Engineer: The target is a bacterial colicin E3-like ribonuclease domain-containing protein: MAGKPIPHPSILDEFEKLGARDGVQRWRSHGGKRLYEWDALHGEVEVYDRRGNHLGALDPHTGDLIKTARKGRRIDV

The starting binder is an antibody Fv: VH: QVQLVQSGGEVKKPGASVKVSCKASGYTLKPIIISWVRQAPGQGLEWMGWIVLYSGLTNYEQKFQGRVTMTTDTSTGTAYMELRSLTSDDTAVYYCARRFFDPDRGIFAHAYDVWGQGTTVTVSS VL: DIQLTQSPDSLAVSLGERATINCKSSQSLLIDFENINGLAWYQQKPGQPPKLLIYWASTRFSGVPDRFSGSGSGTDFTLTISSLQAEDVAVYYCQQFPNETITFGGGTKVDIK

Folding the sequences together gives this model.
């Protein structure tokens, strides 16, 4: 089942690429305060705080916030 | 350092078109969103539209819809703004500006941190 | 359509005194992401492009002297120059960006009294 590919270029090009976590590629802001993952289902960049709490979703082309945080959504840090 | 370098000033007759270029230069510059903003002599700033450099997505201010075309050349990192059917009311300095990425919040700010030097377009009969 | 109204149109302030510039939006600029507001302030000197001073209403851009500060939330915003210097003579603009459109305020000219 193929998901939506990461656009080239995208806002993810602004971030430090980390190693995959549980098979999922992760990125980090250069200030270290934000973590990002690609949501292939929706074609969006999910943004998390440094504790792994979801903050919202970004448009991959513009970097605009398009969705607010989903309560309880987390990633392992 | 990031710079946006614009093409030189132009003098045009009413009814003509003008195409202004805006080239990103500097290390690791990757301007994703470029706005075009103009300023008539002695007047304030007027937003014309923006373009996403690599996707070509545009959003034009309604006043300019139908008269403006914004394009990019991704191979050179250059944005273009073409304004057609010029009148003397189009005499202005035209700026390009890139959208600022906020490194602390990890999203694009609603602000422009790098501006081109401006291109003066004079429309006279 | 969001309109930005700046006041005053111009002001004159003695060197070393406080200058206060207001910007009022016709709609709230609050963003549900860490409660930021989508408002920026720019300084423009004759013959130069605008320079970014403040973004997210209150965050000072890198290299901007700390005598410049922004405040406010929702619809009412203020740029303050705590101790006016000669190099601060300029026109100041507020700017907003919600809903993918950009609007500038009409500008406020600051002069030394």
């Amino acid at each position: 089942m193929a998901g939506k590919p990461i656009p080239h270029p995208s806002i993810l090009d602004e971030f430090e690429k980390l190693g995959a976590r549980d098979g999922v590629q992760r990125w980090r802001s250069h200030g270290g305060k934000r973590l990002y993952e690609w949501d292939a289902l929706h074609g969006e960049v999910e943004v998390y705080d440094r504790r792994g709490n979801h903050l919202g979703a970004l448009d991959p082309h513009t970097g605009d916030l398009i969705k607010t945080a989903r309560k309880g959504r987390r990633i392992d840090v | 350092q990031v710079q946006l370098v614009q093409s030189g000033g132009e003098v045009k007759k009413p009814g003509a078109s003008v195409k202004v270029s805006c080239k990103a230069s500097g290390y690791t510059l990757k301007p994703i969103i470029i706005s075009w903003v103009r300023q008539a002599p002695g007047q304030g700033l007027e937003w014309m539209g923006w373009i996403v450099l690599y996707s070509g997505l545009t959003n034009y201010e309604q006043k300019f819809q139908g008269r403006v075309t914004m394009t990019t050349d991704t191979s050179t990192g250059t944005a273009y703004m073409e304004l057609r059917s010029l009148t003397s009311d189009d005499t202005a300095v035209y700026y390009c500006a890139r959208r600022f990425f906020d490194p602390d919040r990890g999203i694009f700010a609603h602000a422009y941190d790098v501006w081109g030097q401006g291109t003066t377009v004079t429309v006279s009969s | 359509d969001i309109q930005l109204t700046q006041s005053p149109d111009s002001l004159a302030v003695s060197l070393g005194e406080r200058a206060t510039i207001n910007c009022k939006s016709s709609q709230s600029l609050l963003i549900d992401f860490e409660n930021i507001n989508g408002l920026a302030w720019y300084q423009q000197k004759p013959g130069q492009p605008p320079k970014l001073l403040i973004y997210w209403a209150s965050t000072r851009f890198s290299g901007v002297p700390d005598r410049f500060s922004g405040s406010g939330s929702g619809t009412d915003f203020t740029l303050t120059i705590s101790s006016l210097q000669a190099e601060d003579v300029a026109v100041y603009y507020c700017q907003q960006f919600p809903n993918e459109t950009i609007t500038f305020g009409g500008g406020t000219k600051v002069d030394i009294k």

How does it sit on the target?

Analyst: Structures and binding outcomes alike are computer predictions, based on a model's assessment of the interface rather than on measurement. Numbering is sequential along each chain. Binder residues carry HC for heavy chain or LC for light chain, and unprefixed residues are the target's.

CDR-H3 supplies much of the interface. HC Phe101 rests on Phe15, HC Ile107 on Leu58, and HC Phe108 on Ile11, Thr62 and Gly63. Salt bridges join HC Arg99 to Asp64 and HC Asp104 to Lys33. Alongside, CDR-L1 meets Arg34, Leu55, Leu65 and Thr68.

Engineer: HC Gly106 in CDR-H3 makes a backbone hydrogen bond to Tyr36. How does HC G106N affect recognition of the target?

Analyst: Predicted recognition suffers badly, and the variant cannot be placed reliably. The loop probably needs glycine's small size or backbone freedom here.

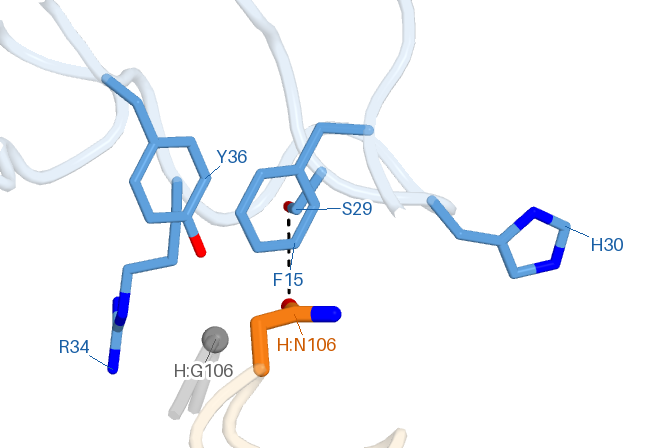
HC G106N is shown with the old side chain gray, the new one orange, and target residues including Arg34 and Tyr36 blue. These views use one predicted model apiece and draw its polar contacts as dashes; the discussion ignores those that don't recur across predictions.

Engineer: HC Val52 in CDR-H2 grazes His61 and Thr62, while LC Phe33 in CDR-L1 covers Leu55 and Leu65. Should HC V52I with LC F33L bind worse than the starting baseline?

Analyst: Yes, it is predicted to bind worse. HC Ile52 settles against His61, but LC Leu33 keeps only Leu65, and the salt bridge to Lys33 disappears. Leucine may be too small to span the patch, though either substitution could be responsible.

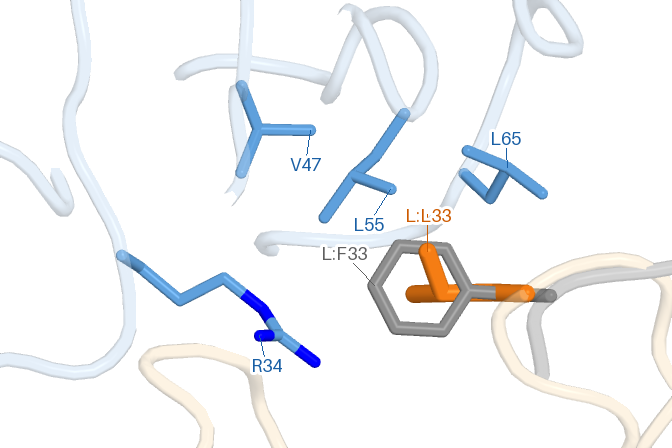
LC F33L is shown with target Leu55 and Leu65.

Engineer: HC F101N with LC F33D replaces the rings lying on Phe15 and on those two leucines. Is that a stronger binder or a weaker one?

Analyst: A much weaker one in the prediction, with no dependable binding position. Putting polar groups against two hydrophobic patches is the likely cost.

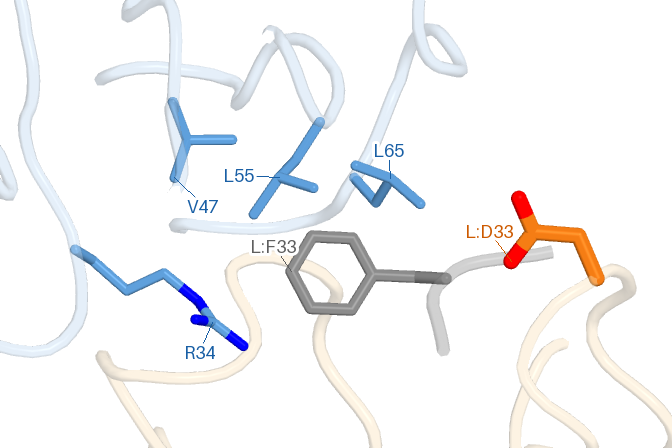
LC F33D is overlaid on the earlier design's pose, with target Leu55 and Leu65.

Engineer: In CDR-H3, HC Phe108 contacts Ile11, Thr62 and Gly63, while HC His110 has no consistent partner. What do HC F108N and HC H110R do to recognition?

Analyst: Predicted recognition improves greatly, and this variant becomes the baseline. HC Asn108 hydrogen-bonds to Asp64 and the Thr62 backbone, and its own backbone pairs with that of Gly63. HC Arg110 brushes Leu65, while the Lys33 salt bridge is lost. This target loop seems to suit a polar partner, although the pair shares the credit.

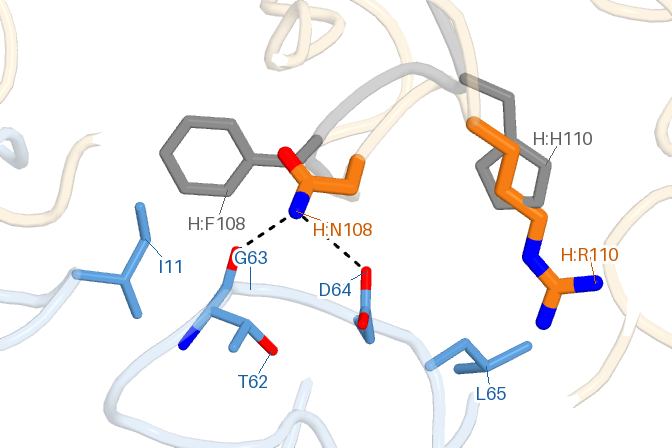
HC F108N and HC H110R are shown with target Thr62, Gly63, Asp64 and Leu65.

Engineer: HC Tyr54 in CDR-H2 leans on Pro9, and HC Phe101 now meets both Ile11 and Phe15. Should HC Y54I with HC F101Y bind worse than the baseline?

Analyst: Yes, modelled binding is worse. Both positions keep their partners, but CDR-H1 contacts shift and HC Asn108 loses its hydrogen bond to Asp64. Either the smaller side chain or the added hydroxyl might disturb the fit.

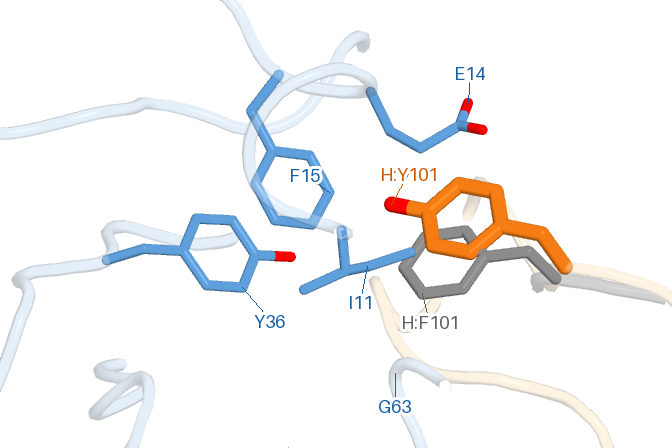
HC F101Y is shown with target Ile11, Phe15 and Tyr36.

Engineer: In CDR-H3, HC Asp104 now only skims Lys33 and Arg34, and HC Arg105 has a backbone hydrogen bond to Arg34. Is HC D104K with HC R105N stronger or weaker?

Analyst: Far weaker, by prediction. HC Lys104 makes a backbone-to-backbone bond with Gly31, but HC Asn105 holds nothing consistently. A positive charge near Lys33 and Arg34 may push the loop out of place.

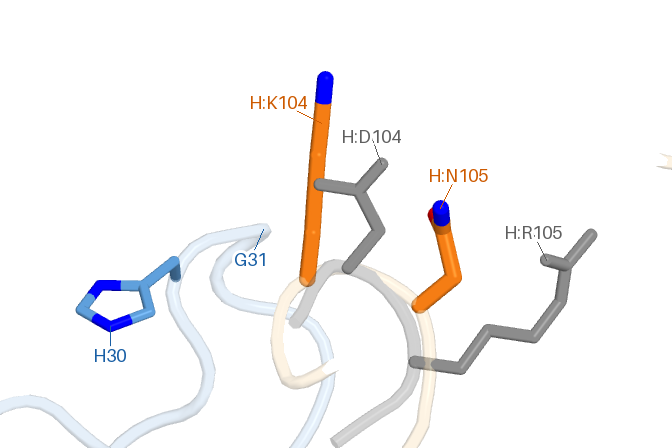
HC D104K and HC R105N are shown with target His30 and Gly31, the old binder overlaid on the new pose.

Engineer: HC R99H changes the CDR-H3 residue paired with Asp64, and HC D104N changes the one skimming Lys33 and Arg34. How does recognition respond to both?

Analyst: It is expected to suffer. HC His99 has no lasting contact, while HC Asn104 keeps the same light touch. Histidine is shorter than arginine and mostly neutral, so the lost salt bridge is a plausible cause, though it is not isolated.

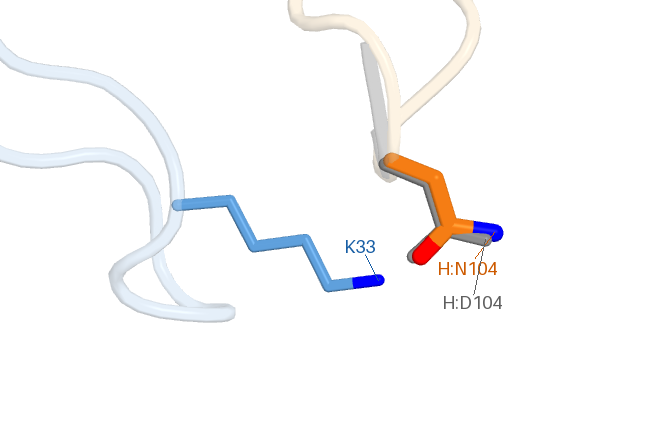
HC D104N is shown with target Lys33.

Engineer: LC Ile31 in CDR-L1 just reaches Leu65. Should LC I31A bind worse than the baseline?

Analyst: Yes, far worse in the model. Alanine loses that marginal contact, which hardly explains so large a drop. The isoleucine may support the shape of CDR-L1.

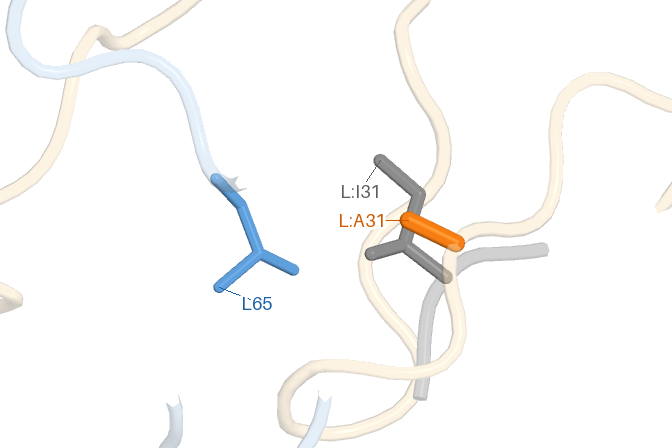
LC I31A is shown with target Leu65.

Engineer: HC Pro31 in CDR-H1 sits against Ser10, Ile11 and His61, and HC Asn108 bonds with Thr62, Gly63 and Asp64. Is HC P31F with HC N108F stronger or weaker?

Analyst: Neither; predicted binding is about equal, so the baseline stays. HC Phe31 adds Glu14 and Thr62 to proline's contacts, while HC Phe108 lies on Ile11 and Gly63 without the hydrogen bonds. A gain at one site may offset a loss at the other.

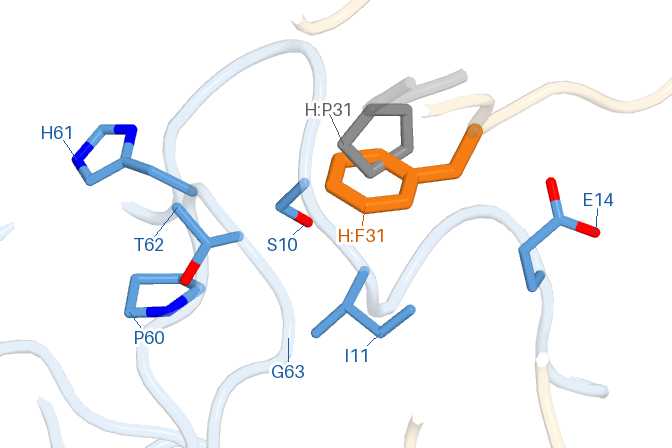
HC P31F is shown with target Ser10, Ile11, Glu14, His61 and Thr62.

Engineer: HC Pro103 in CDR-H3 lightly touches Ser29 and His30. What is the effect of HC P103E on recognition?

Analyst: Computed recognition improves, and the substitution joins the baseline. The glutamate itself only grazes His30. Elsewhere, HC Asp104 regains its salt bridge to Lys33, HC Ile107 reaches Leu65 and HC Trp50 meets Thr62, although HC Asn108 loses its hydrogen bond to Asp64. Removing proline's backbone constraint may let the loop settle better.

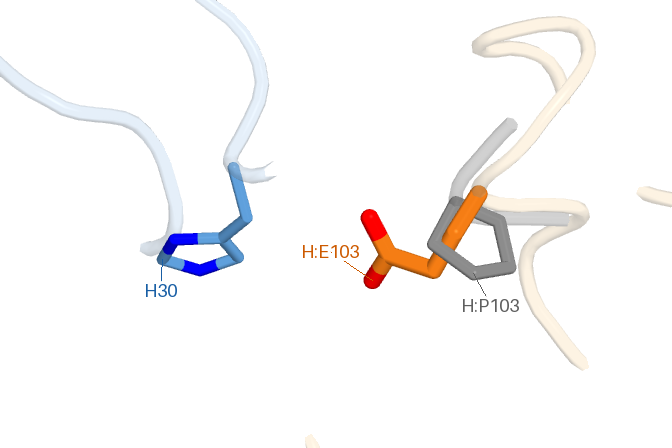
HC P103E is shown with target His30.

Engineer: HC Phe101 rests on Ile11 and Phe15, and HC Asn108 still bonds to the backbone of Thr62 and Gly63. Should HC F101Y with HC N108Y bind worse than this baseline?

Analyst: Yes, it is predicted to be much worse. HC Tyr101 trades Ile11 for a hydrogen bond to Tyr36. HC Tyr108 reaches Ile11 and keeps the Gly63 bond, but loses the bond to Thr62. Its bulk may also unsettle nearby packing, since HC Ile107 leaves Leu65 and LC Phe97 leaves Asp64.

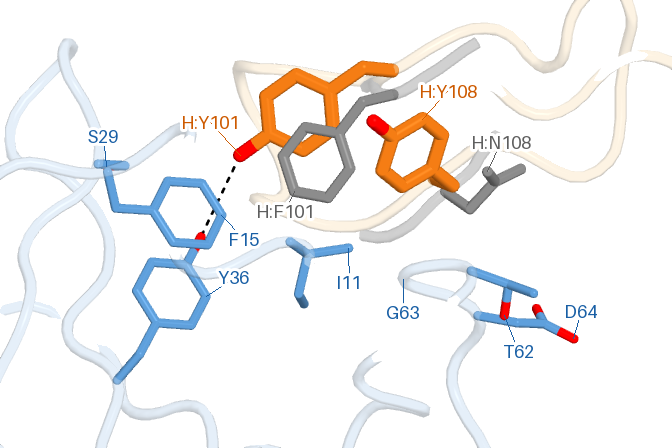
HC N108Y and HC F101Y are shown with target Ile11, Phe15, Tyr36, Thr62 and Gly63.

Engineer: Does HC N108F alone, replacing that same partner of Thr62, Gly63 and Asp64, give a stronger or weaker binder?

Analyst: A far weaker one, as modelled. The ring covers Ile11, Thr62 and Gly63 but makes no hydrogen bonds, and the same neighbouring contacts disappear. A new salt bridge from HC Arg110 to Asp64 does not compensate. This isolates the asparagine's value, which probably lies in bonding to the target's backbone.

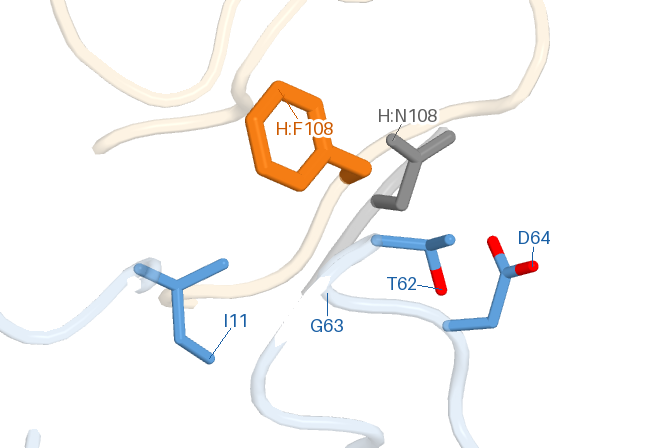
HC N108F is shown with target Ile11, Thr62, Gly63 and Asp64.

Engineer: HC Arg105 has its backbone hydrogen bond to Arg34. How does HC R105K affect recognition?

Analyst: Predicted recognition looks essentially the same, and the baseline keeps arginine. Lysine preserves both the bond and the charge, suggesting that arginine's particular head group matters little.

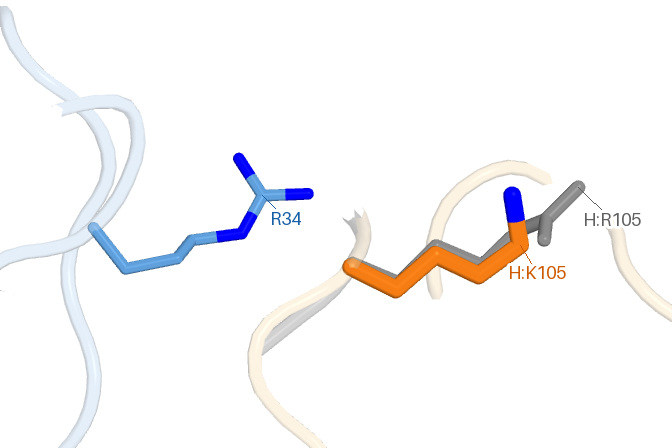
HC R105K is shown with target Arg34.

Engineer: LC Glu34 in CDR-L1 forms a salt bridge with the target's Arg34. Should LC E34N bind worse?

Analyst: Yes, a large loss is predicted. Asparagine scarcely reaches Arg34, and HC Phe101 slips off Ile11. Glutamate's charge and length probably anchor this side of the interface.

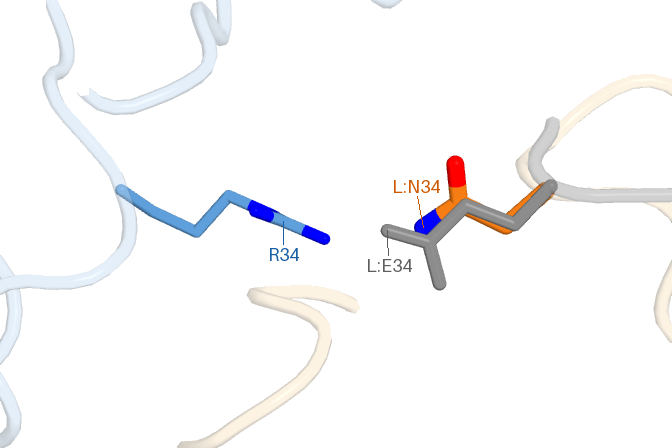
LC E34N is shown with target Arg34.

Engineer: HC Ile33 in CDR-H1 presses against Thr62. Is HC I33M stronger or weaker than the baseline?

Analyst: Weaker, according to the prediction. Methionine still meets Thr62, but Asp64 exchanges contacts with HC Asn108 and LC Phe97 for new ones with HC Arg99 and HC Arg110. The longer, more flexible side chain may seat this target loop less well.

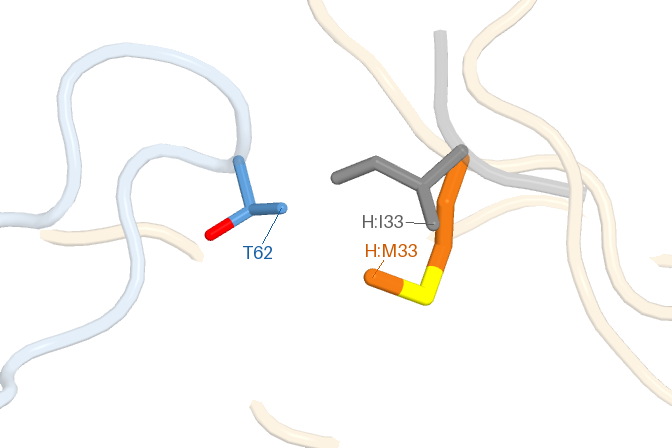
HC I33M is shown with target Thr62.

Engineer: At that same contact with Thr62, what does HC I33Q do to recognition?

Analyst: Modelled recognition suffers. Glutamine only brushes Thr62, and the same rearrangement occurs around Asp64. Since polar and nonpolar replacements both fall short, isoleucine's compact, branched shape seems to matter.

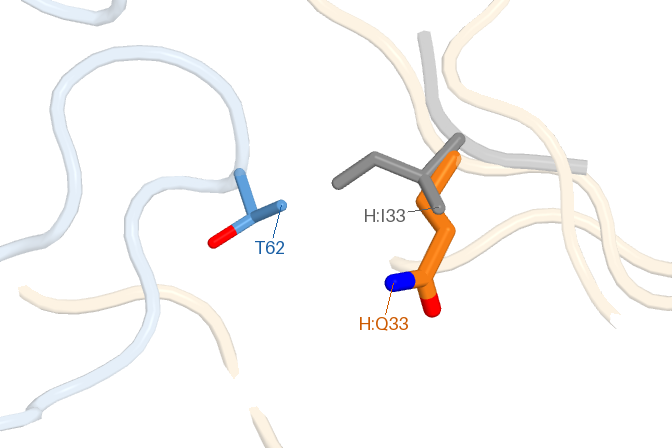
HC I33Q is shown with target Thr62.

Engineer: In the baseline, HC Arg110 hydrogen-bonds to the backbone of Leu65. Should HC R110Y bind worse?

Analyst: Yes, predicted binding is far worse. Tyrosine keeps that bond, so the direct contact does not explain it. Losing a positive charge near Asp64 may be costly, and HC Glu103 now lies close to the similarly charged Glu14.

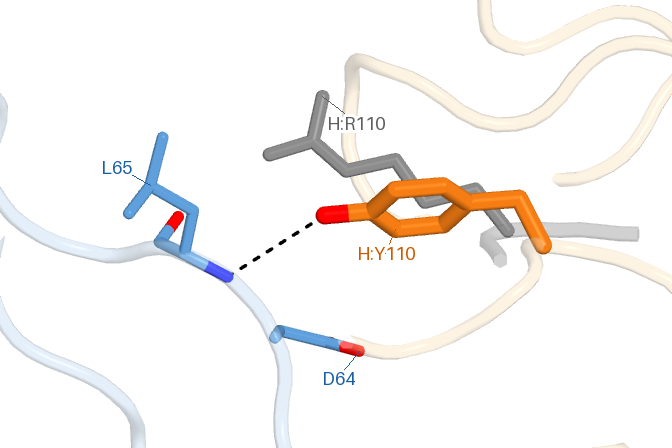
HC R110Y is shown with target Asp64 and Leu65.

Engineer: With HC Phe101 lying on Ile11 and Phe15, is HC F101Y alone stronger or weaker?

Analyst: Weaker in the model. Tyrosine keeps Phe15 and hydrogen-bonds to Tyr36, but loses Ile11. Accommodating the hydroxyl in this hydrophobic patch apparently costs more than the bond returns.

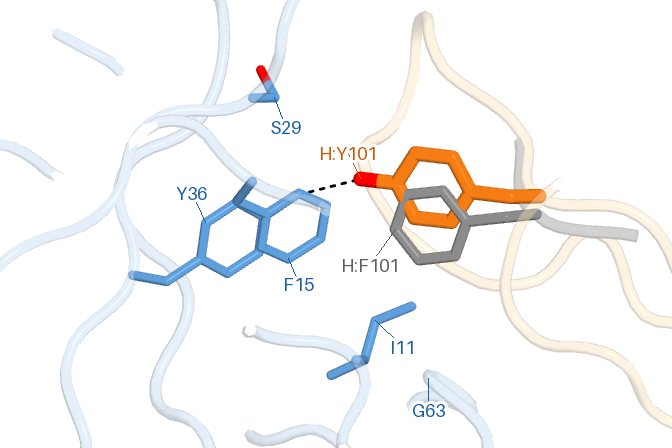
HC F101Y is shown with target Ile11, Phe15, Ser29 and Tyr36.

Engineer: Which design is best overall?

Analyst: The variant carrying HC P103E, HC F108N and HC H110R, which is predicted to bind far better than the start: VH: QVQLVQSGGEVKKPGASVKVSCKASGYTLKPIIISWVRQAPGQGLEWMGWIVLYSGLTNYEQKFQGRVTMTTDTSTGTAYMELRSLTSDDTAVYYCARRFFDEDRGINARAYDVWGQGTTVTVSS VL: DIQLTQSPDSLAVSLGERATINCKSSQSLLIDFENINGLAWYQQKPGQPPKLLIYWASTRFSGVPDRFSGSGSGTDFTLTISSLQAEDVAVYYCQQFPNETITFGGGTKVDIK

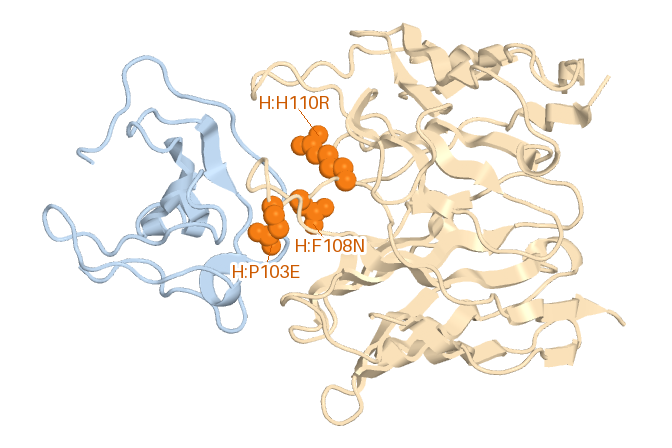
The final complex is shown with the target pale blue, the binder pale orange, and side chains that differ from the start as orange spheres.

Engineer: What does this target want from a binder?

Analyst: The predictions favor polar partners for the target loop from Thr62 to Leu65. That means a small hydrogen-bonding asparagine at HC 108, arginine at HC 110, and probably HC Arg99 paired with Asp64. They also favor acids facing the target's basic residues, most clearly LC Glu34 against Arg34 and more tentatively HC Asp104 against Lys33.

For packing, they prefer phenylalanine at HC 101 over Ile11 and Phe15, and branched isoleucine at HC 33 against Thr62. A ring at LC 33 also appears useful across Leu55 and Leu65, though that evidence comes only from paired substitutions. HC Gly106, HC Glu103 and LC Ile31 are favored too, perhaps for the loop shapes they allow, while HC 105 accepts arginine or lysine.

The predictions argue against aromatic rings at HC 108, tyrosine at HC 101 or HC 110, and long, flexible side chains at HC 33. They also warn against enlarging HC Gly106, neutralising LC Glu34, or trimming LC Ile31 merely because it touches so little of the target.